The target is a bacterial oxidoreductase.

Target sequence: MSCTFDMVPETVDHLDEVGLRRVFGCFPCGVIAVCAMVDPQPVGMAASSFTSVSVDPPLVSICVQNCSTTWPKLRDRPRLGVSVLAEGHDAACMSLSRKEGNRFAGVFWSELSSGGVVIAGAGAWLDCRPYAEIPAGDHLIALLEICAVRADPETPPLVFHGSRFRRLESR

Starting binder sequence: MLSFEELKKLARKFLKSMKPSDFDKSELKQVLKWLDSFQEVMSIKQFYQQLKDFLKFRGGDSEIAKEILKKLQ

The two are predicted to dock like this:
């Protein structure tokens, strides 16, 4: 034991994958889908690591696992559609996270004129282009520049918390 | 080929048959609302094919879903 601070409570989670995911799950987050046409098929992935970054230039970020087999197909597209998923997109989110098969089967989606793909029923979409990538341990942070947006702020969002989809209560 | 409005009418018929607590119902409801505001970004062909897929993969053993699928064949 090299640490001089044996004050760690017995209930402290370990710094391993299970312990970290338990702690990360305490932070409620939205869910987005990042999609584009990669002829002749749409390609996309779901993510909960979405963050607004900058207003000028208008930037957002997502964190992508270095082992992702999807991001290599998206990273070089001129435009990416980012959809802020809504309440009811539970199955669409699970489909877009599938390891095998057609991720878009049973999902409503649309191609933007830019070649980005958005999920129908989403509360917002952002038509983005790749801006930069930053190494971040076993992930990268992908910065995306926003080119166009549309939103319906009254659409109830899909919320992820405690490894579960939740409803946001309107008050 | 059916019009966008005819396709939406079929989708609403299925929607009414679904249980209120079903997340698939919430999704379809949000899609139809979204189309009322953003229809220009989805072609009739795309909606037609995607409604077929939705009913096929998410309709389960619903008789209404089966009836609508026959009309879309």
């Amino acid at each position: 034991m090299s640490c001089t601070f044996d004050m760690v409570p017995e209930t402290v989670d370990h710094l391993d994958e299970v312990g970290l995911r338990r702690v990360f799950g305490c932070f409620p987050c939205g869910v987005i889908a990042v999609c584009a046409m990669v002829d002749p098929q749409p390609v996309g992935m779901a993510a909960s690591s979405f963050t607004s970054v900058s207003v000028d230039p208008p930037l957002v970020s997502i964190c992508v696992q270095n082992c992702s087999t999807t991001w290599p197909k998206l990273r070089d597209r001129p435009r990416l559609g980012v959809s802020v998923l809504a309440e009811g997109h539970d199955a669409a989110c699970m489909s877009l996270s599938r390891k095998e098969g057609n991720r878009f089967a049973g999902v409503f989606w649309s191609e933007l004129s830019s070649g980005g793909v958005v999920i129908a029923g989403a509360g917002a979409w952002l038509d983005c282009r790749p801006y930069a990538e930053i190494p971040a341990g076993d992930h990268l942070i992908a910065l995306l520049e926003i080119c166009a947006v549309r939103a319906d702020p009254e659409t109830p969002p899909l919320v992820f918390h405690g490894s579960r989809f939740r409803r946001l209560e309107s008050r | 080929m059916l019009s966008f409005e005819e396709l939406k009418k079929l989708a609403r018929k299925f929607l009414k048959s679904m249980k209120p607590s079903d997340f698939d119902k919430s999704e379809l409801k949000q899609v139809l609302k979204w189309l009322d505001s953003f229809q220009e970004v989805m072609s009739i062909k795309q909606f037609y094919q995607q409604l077929k897929d939705f009913l096929k993969f998410r309709g389960g053993d619903s008789e209404i879903a089966k009836e609508i699928l026959k009309k879309l064949q």

All structures and binding effects described here come from computational models, and none is an experimental measurement.

The first candidate, W34A/S37D, is predicted to be strongly damaging. In binder helix 2, W34 lies against the target's A120 and G121, which alanine can scarcely reach. Such small residues leave backbone exposed for a broad ring to cover, so losing tryptophan is the likelier cause. Binder position 37 only grazes the target's R150, as serine or aspartate.

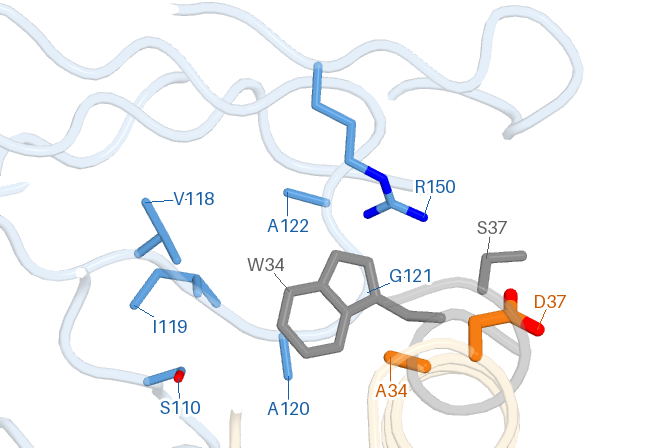
W34A/S37D near target A120, G121 and R150, with old side chains gray, new ones orange and target residues blue. These views use one predicted model apiece and draw its polar contacts as dashes; some don't hold up in repeat predictions, and the text doesn't count them.

K33R/F54H is also predicted to be very damaging. The binder's K33 forms a salt bridge with target D152, and F54, in helix 3, rests on target F108. The candidate cannot be placed reliably on the target, so its contacts offer no explanation.

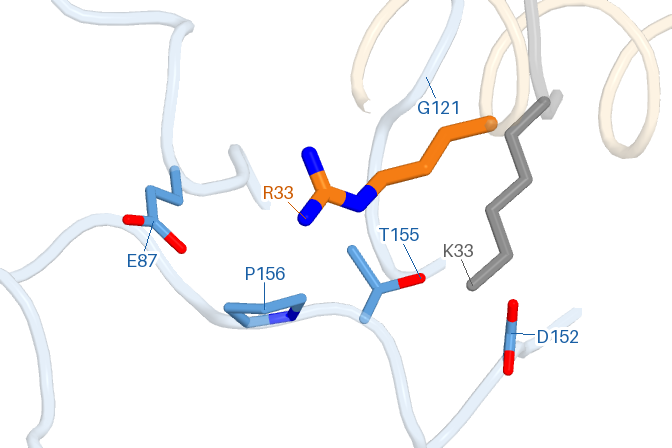
K33R with target G121, D152 and T155.

For K33R/F54H/K56R, the prediction is again severe damage. The added mutation keeps a positive charge at a helix 3 position that had no stable contact with the target, and the binding arrangement remains uncertain.

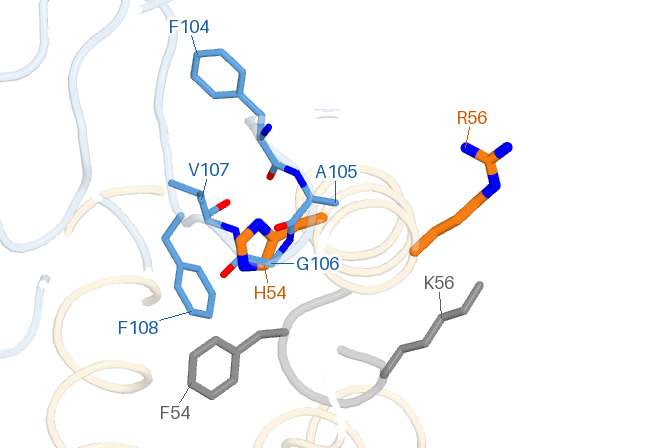
F54H and K56R, overlaid on the earlier design's pose, beside target residues F104 to F108.

L7V/F54H/F57T is predicted to be damaging. The binder's H54 keeps contact with target F108 and adds a hydrogen bond to the G106 backbone, as does binder D53. T57 touches target G106 where F57 touched A105, while position 7, in helix 1, stays off the interface. The binder's K33 loses its salt bridge, but these mixed changes identify no single cause.

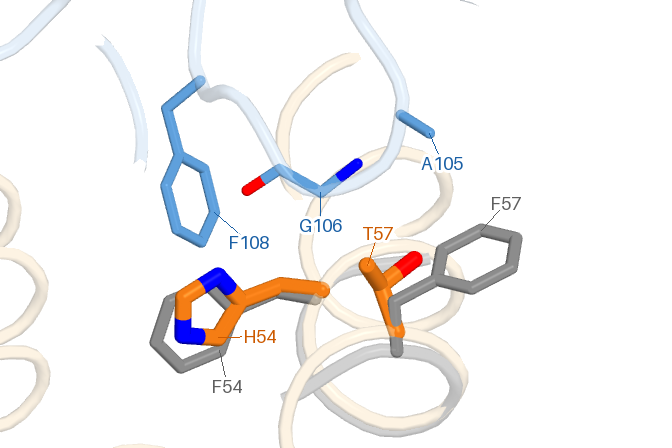
F54H and F57T with target A105, G106 and F108.

Heavy damage is predicted for V31A/W34A/F57T. The binder's V31 contacts target F108 and A120, and alanine holds neither. A34 only brushes A120, T57 moves to target G106, and binder F38 leaves target R150. Shrinking neighboring hydrophobic residues probably hollows out the contact face of helix 2.

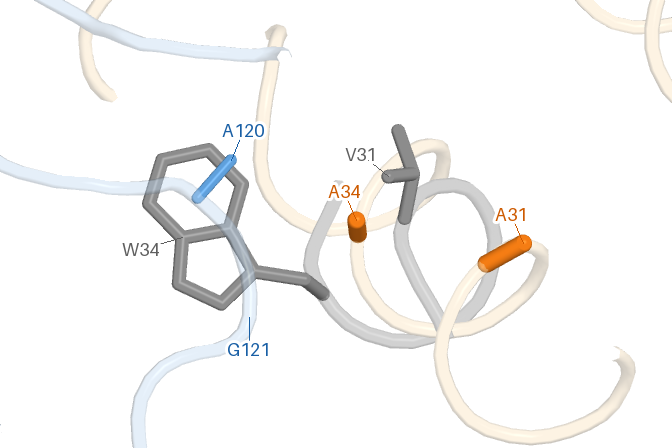
W34A and V31A near target A120 and G121, with the old binder overlaid on the new pose.

L28F/M42L/Q50H is predicted to be highly damaging. In the working design, L28 touches target F108, and loop residue M42 touches target W109 and S110. The binder's Q50 lies along F108 and W109 and hydrogen-bonds to the W109 backbone. With no dependable model of the new complex, the mutations cannot be told apart.

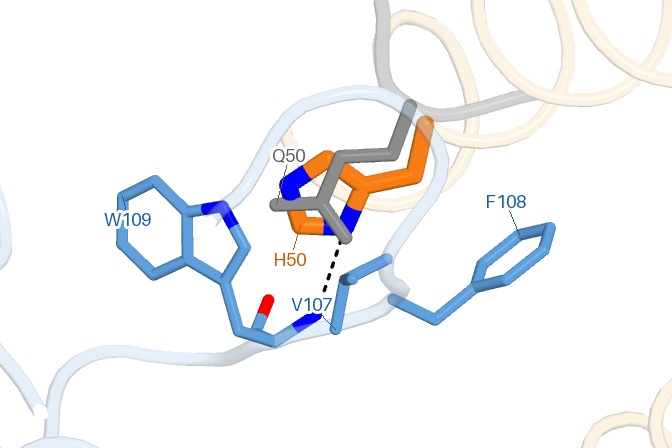
Q50H beside target V107, F108 and W109.

The models predict D24E/F57A/R58Y to be damaging. Binder A57 gives up the contact with target A105, and Y58 leans on target G106 without arginine's backbone hydrogen bond. Position 24 still only skims target A91, and binder K33 loses its salt bridge. A weaker hold by helix 3 may contribute.

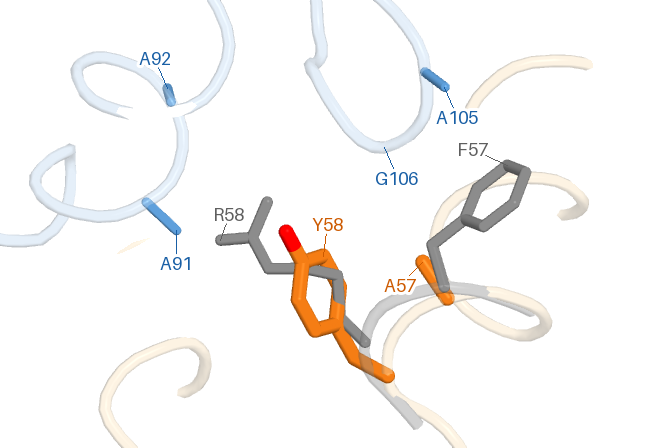
R58Y and F57A with target A91, A92, A105 and G106.

W34A/F57T is predicted to do major damage. The binder's T57 reaches both A105 and G106 on the target, and its M42 gains contact with F108, but A34 retains just a glancing touch on target G121. Every candidate with W34A has fared very poorly, which suggests that the ring matters.

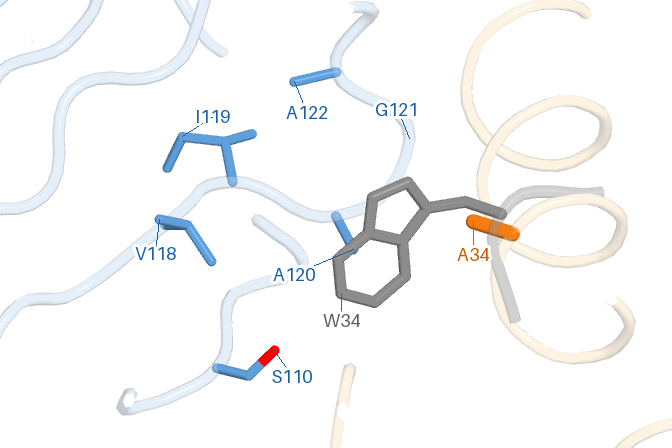
W34A with target V118, A120 and G121.

S26K/L28F/R58W is predicted to be severely damaging. Binder S26 sits at the edge of target E87 and G88, whereas lysine reaches target R167, where like charges may repel. F28 preserves the contact with target F108, but W58 hardly meets G106 and loses the hydrogen bond there. Binder K33 again loses its salt bridge.

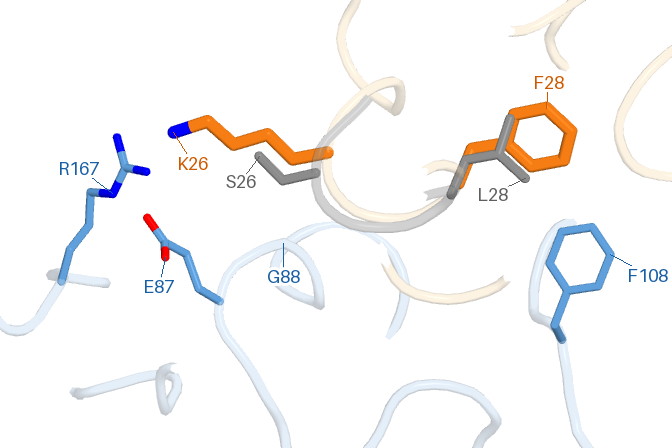
S26K and L28F with target E87, G88, F108 and R167.

S37D/V41M/F57T is predicted to be advantageous. At the end of binder helix 2, M41 keeps the backbone hydrogen bond to target S110 and extends to W125. A long, flexible, nonpolar side chain suits an aromatic surface beyond valine's reach, making this a plausible source of the gain. Binder D37 makes no lasting contact, and T57 trades target A105 for G106. Both appeared earlier with W34A, which strengthens the suspicion against that mutation. This candidate becomes the working design.

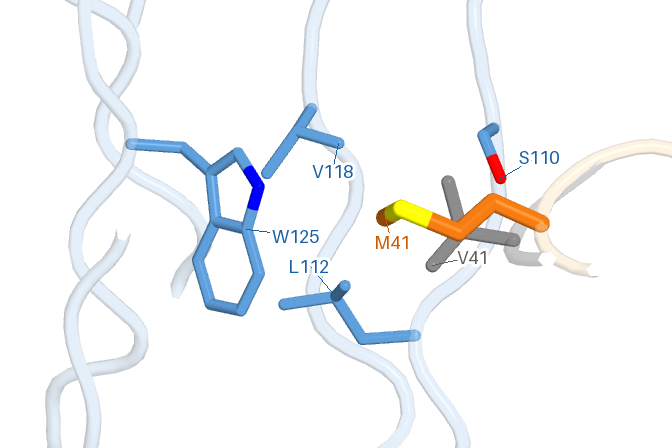
V41M with target S110, L112, V118 and W125.

S43P/F54H is predicted to be advantageous too. Binder H54 stays against target F108, as phenylalanine did, and its ring nitrogen allows a hydrogen bond to the G106 backbone. P43 makes no stable target contact but may stiffen the loop before helix 3. Binder Q46 gains a hydrogen bond to the target's W109 backbone, while K33 loses its salt bridge and R58 its hydrogen bond. Since F54H also occurred in poorer candidates, its value may depend on the accompanying mutations. Both changes join the working design.

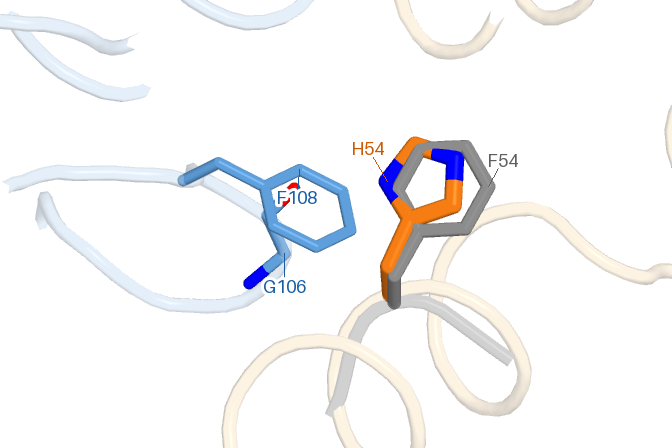
F54H with target G106 and F108.

For Q39E/I68L, the models predict serious damage. Neither binder position, in helices 2 and 4 respectively, holds a target contact before or after. Binder Q30 comes away from target G121, but the contacts do not explain so large a loss.

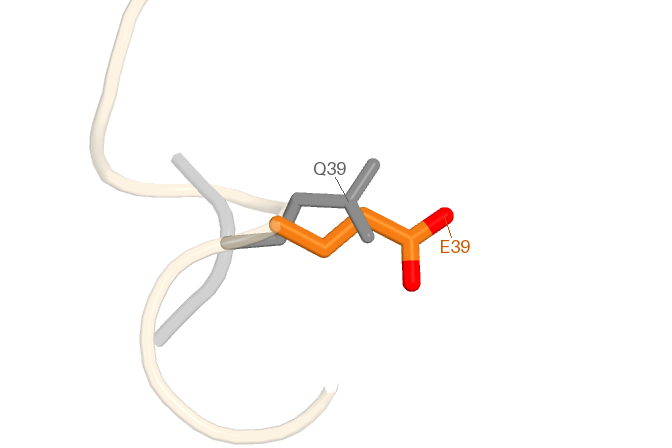
Q39E, with no target residue near enough to draw.

F23I/Q46K/D53N is predicted to be strongly damaging. Binder K46 loses glutamine's contact and hydrogen bond with target W109. N53 loses aspartate's contact with target A105 and its bond to the G106 backbone. Position 23 is off the interface either way. The binder shifts, pulling its E27 from target H89 and its L28 from F108, perhaps because helix 3 is less well anchored.

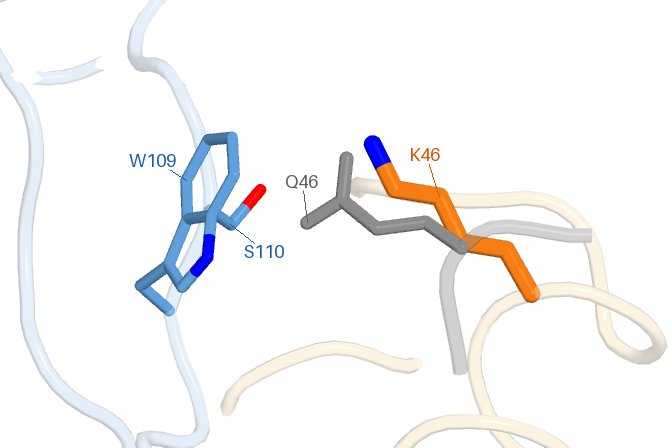
Q46K beside target W109 and S110.

A large damaging effect is predicted for A11I/K33R/K45S. Where binder K33 only approached target D152 and E154, arginine forms a salt bridge with D152 and hydrogen bonds to T155 and the A122 backbone. Yet the binder moves, and its E27, L28 and Q30 lose their contacts. Positions 11 and 45 have no stable target partners, though a bulkier residue at 11 could disturb the fold.

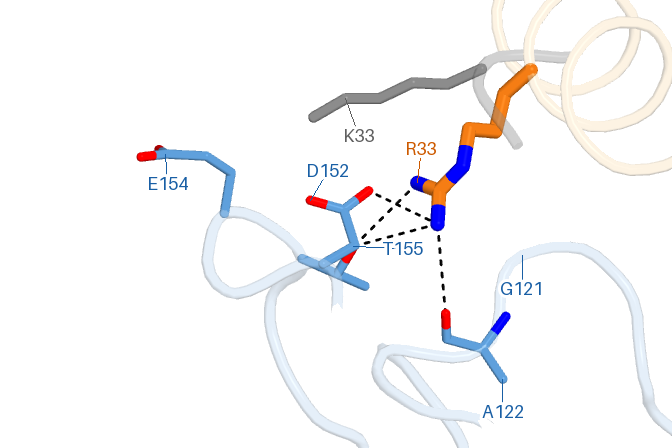
K33R with target G121, A122, D152, E154 and T155.

L28M/Q50K/R58N is predicted to be very damaging. Binder M28 leaves target F108. K50 keeps its F108 contact and the hydrogen bond to the W109 backbone, but no longer lies against W109. N58 bonds to the target's G106 backbone but loses A91. The binder slides, and its V31 also leaves F108, so poorer coverage of that ring is a likely cost.

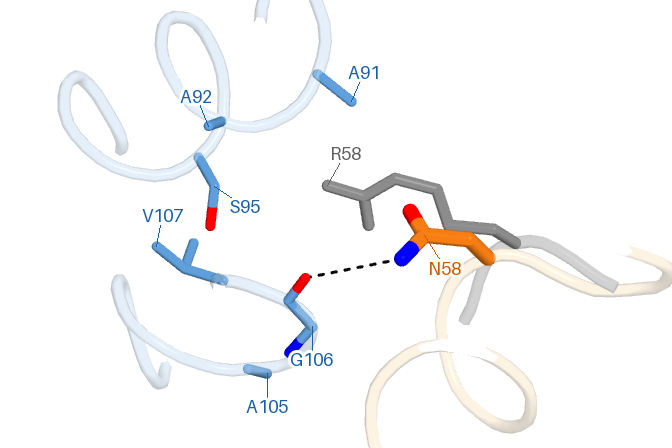
R58N with target A91, A92, A105 and G106.

E27L/K33R is predicted to be highly damaging. Binder L27 keeps the contact with target H89 and adds G88, R33 forms a salt bridge with target D152, and M41 loses its side-chain contact with target S110. These changes do not readily explain the outcome, although leucine may suit this loop less well than a polar residue.

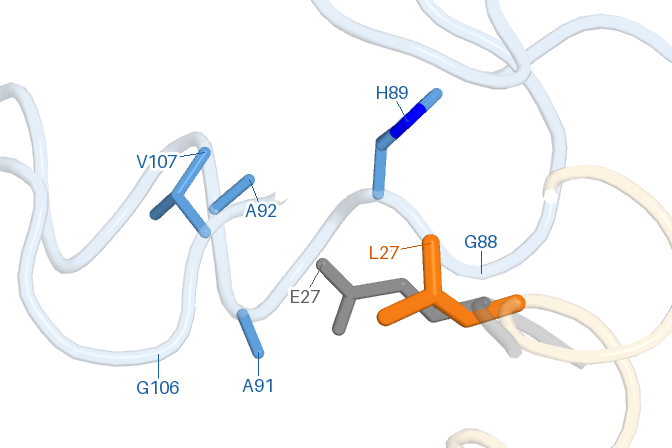
E27L with target G88, H89 and A91.

The best design overall carries S37D/V41M/S43P/F54H/F57T. It has a confidently modelled interface and is predicted to be a large improvement over the start.

Final binder sequence: MLSFEELKKLARKFLKSMKPSDFDKSELKQVLKWLDDFQEMMPIKQFYQQLKDHLKTRGGDSEIAKEILKKLQ

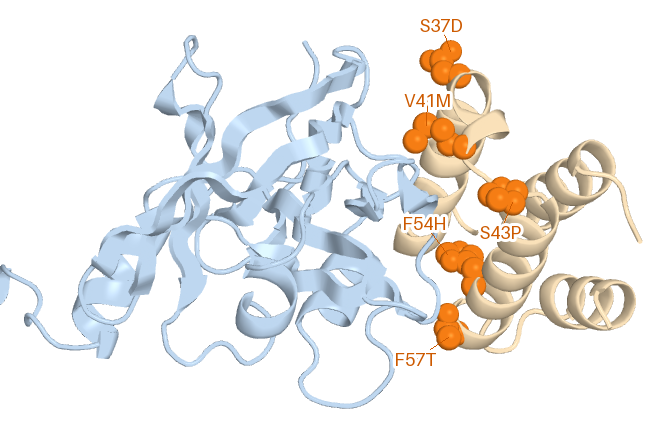
The final complex, with the target pale blue, the binder pale orange and side chains that differ from the start as orange spheres.

The predictions favor a binder that surrounds target F108 with nonpolar side chains at 28, 31, 47 and 51, helped by Q50 and H54. They favor a broad aromatic ring at binder position 34 over target A120 and G121, and a long nonpolar residue at 41 reaching target W125. Helix 3 does best with polar groups that bond to exposed target backbone: Q46 and Q50 at W109, and D53 and H54 at G106.

The predictions disfavor shrinking binder residues 31 or 34, putting an aromatic at 58, or bringing positive charge near target R167, although each was tried only alongside other mutations. The salt bridge to target D152 appears dispensable: the best design lacks it, and every candidate with K33R fares far worse, even when the bridge forms.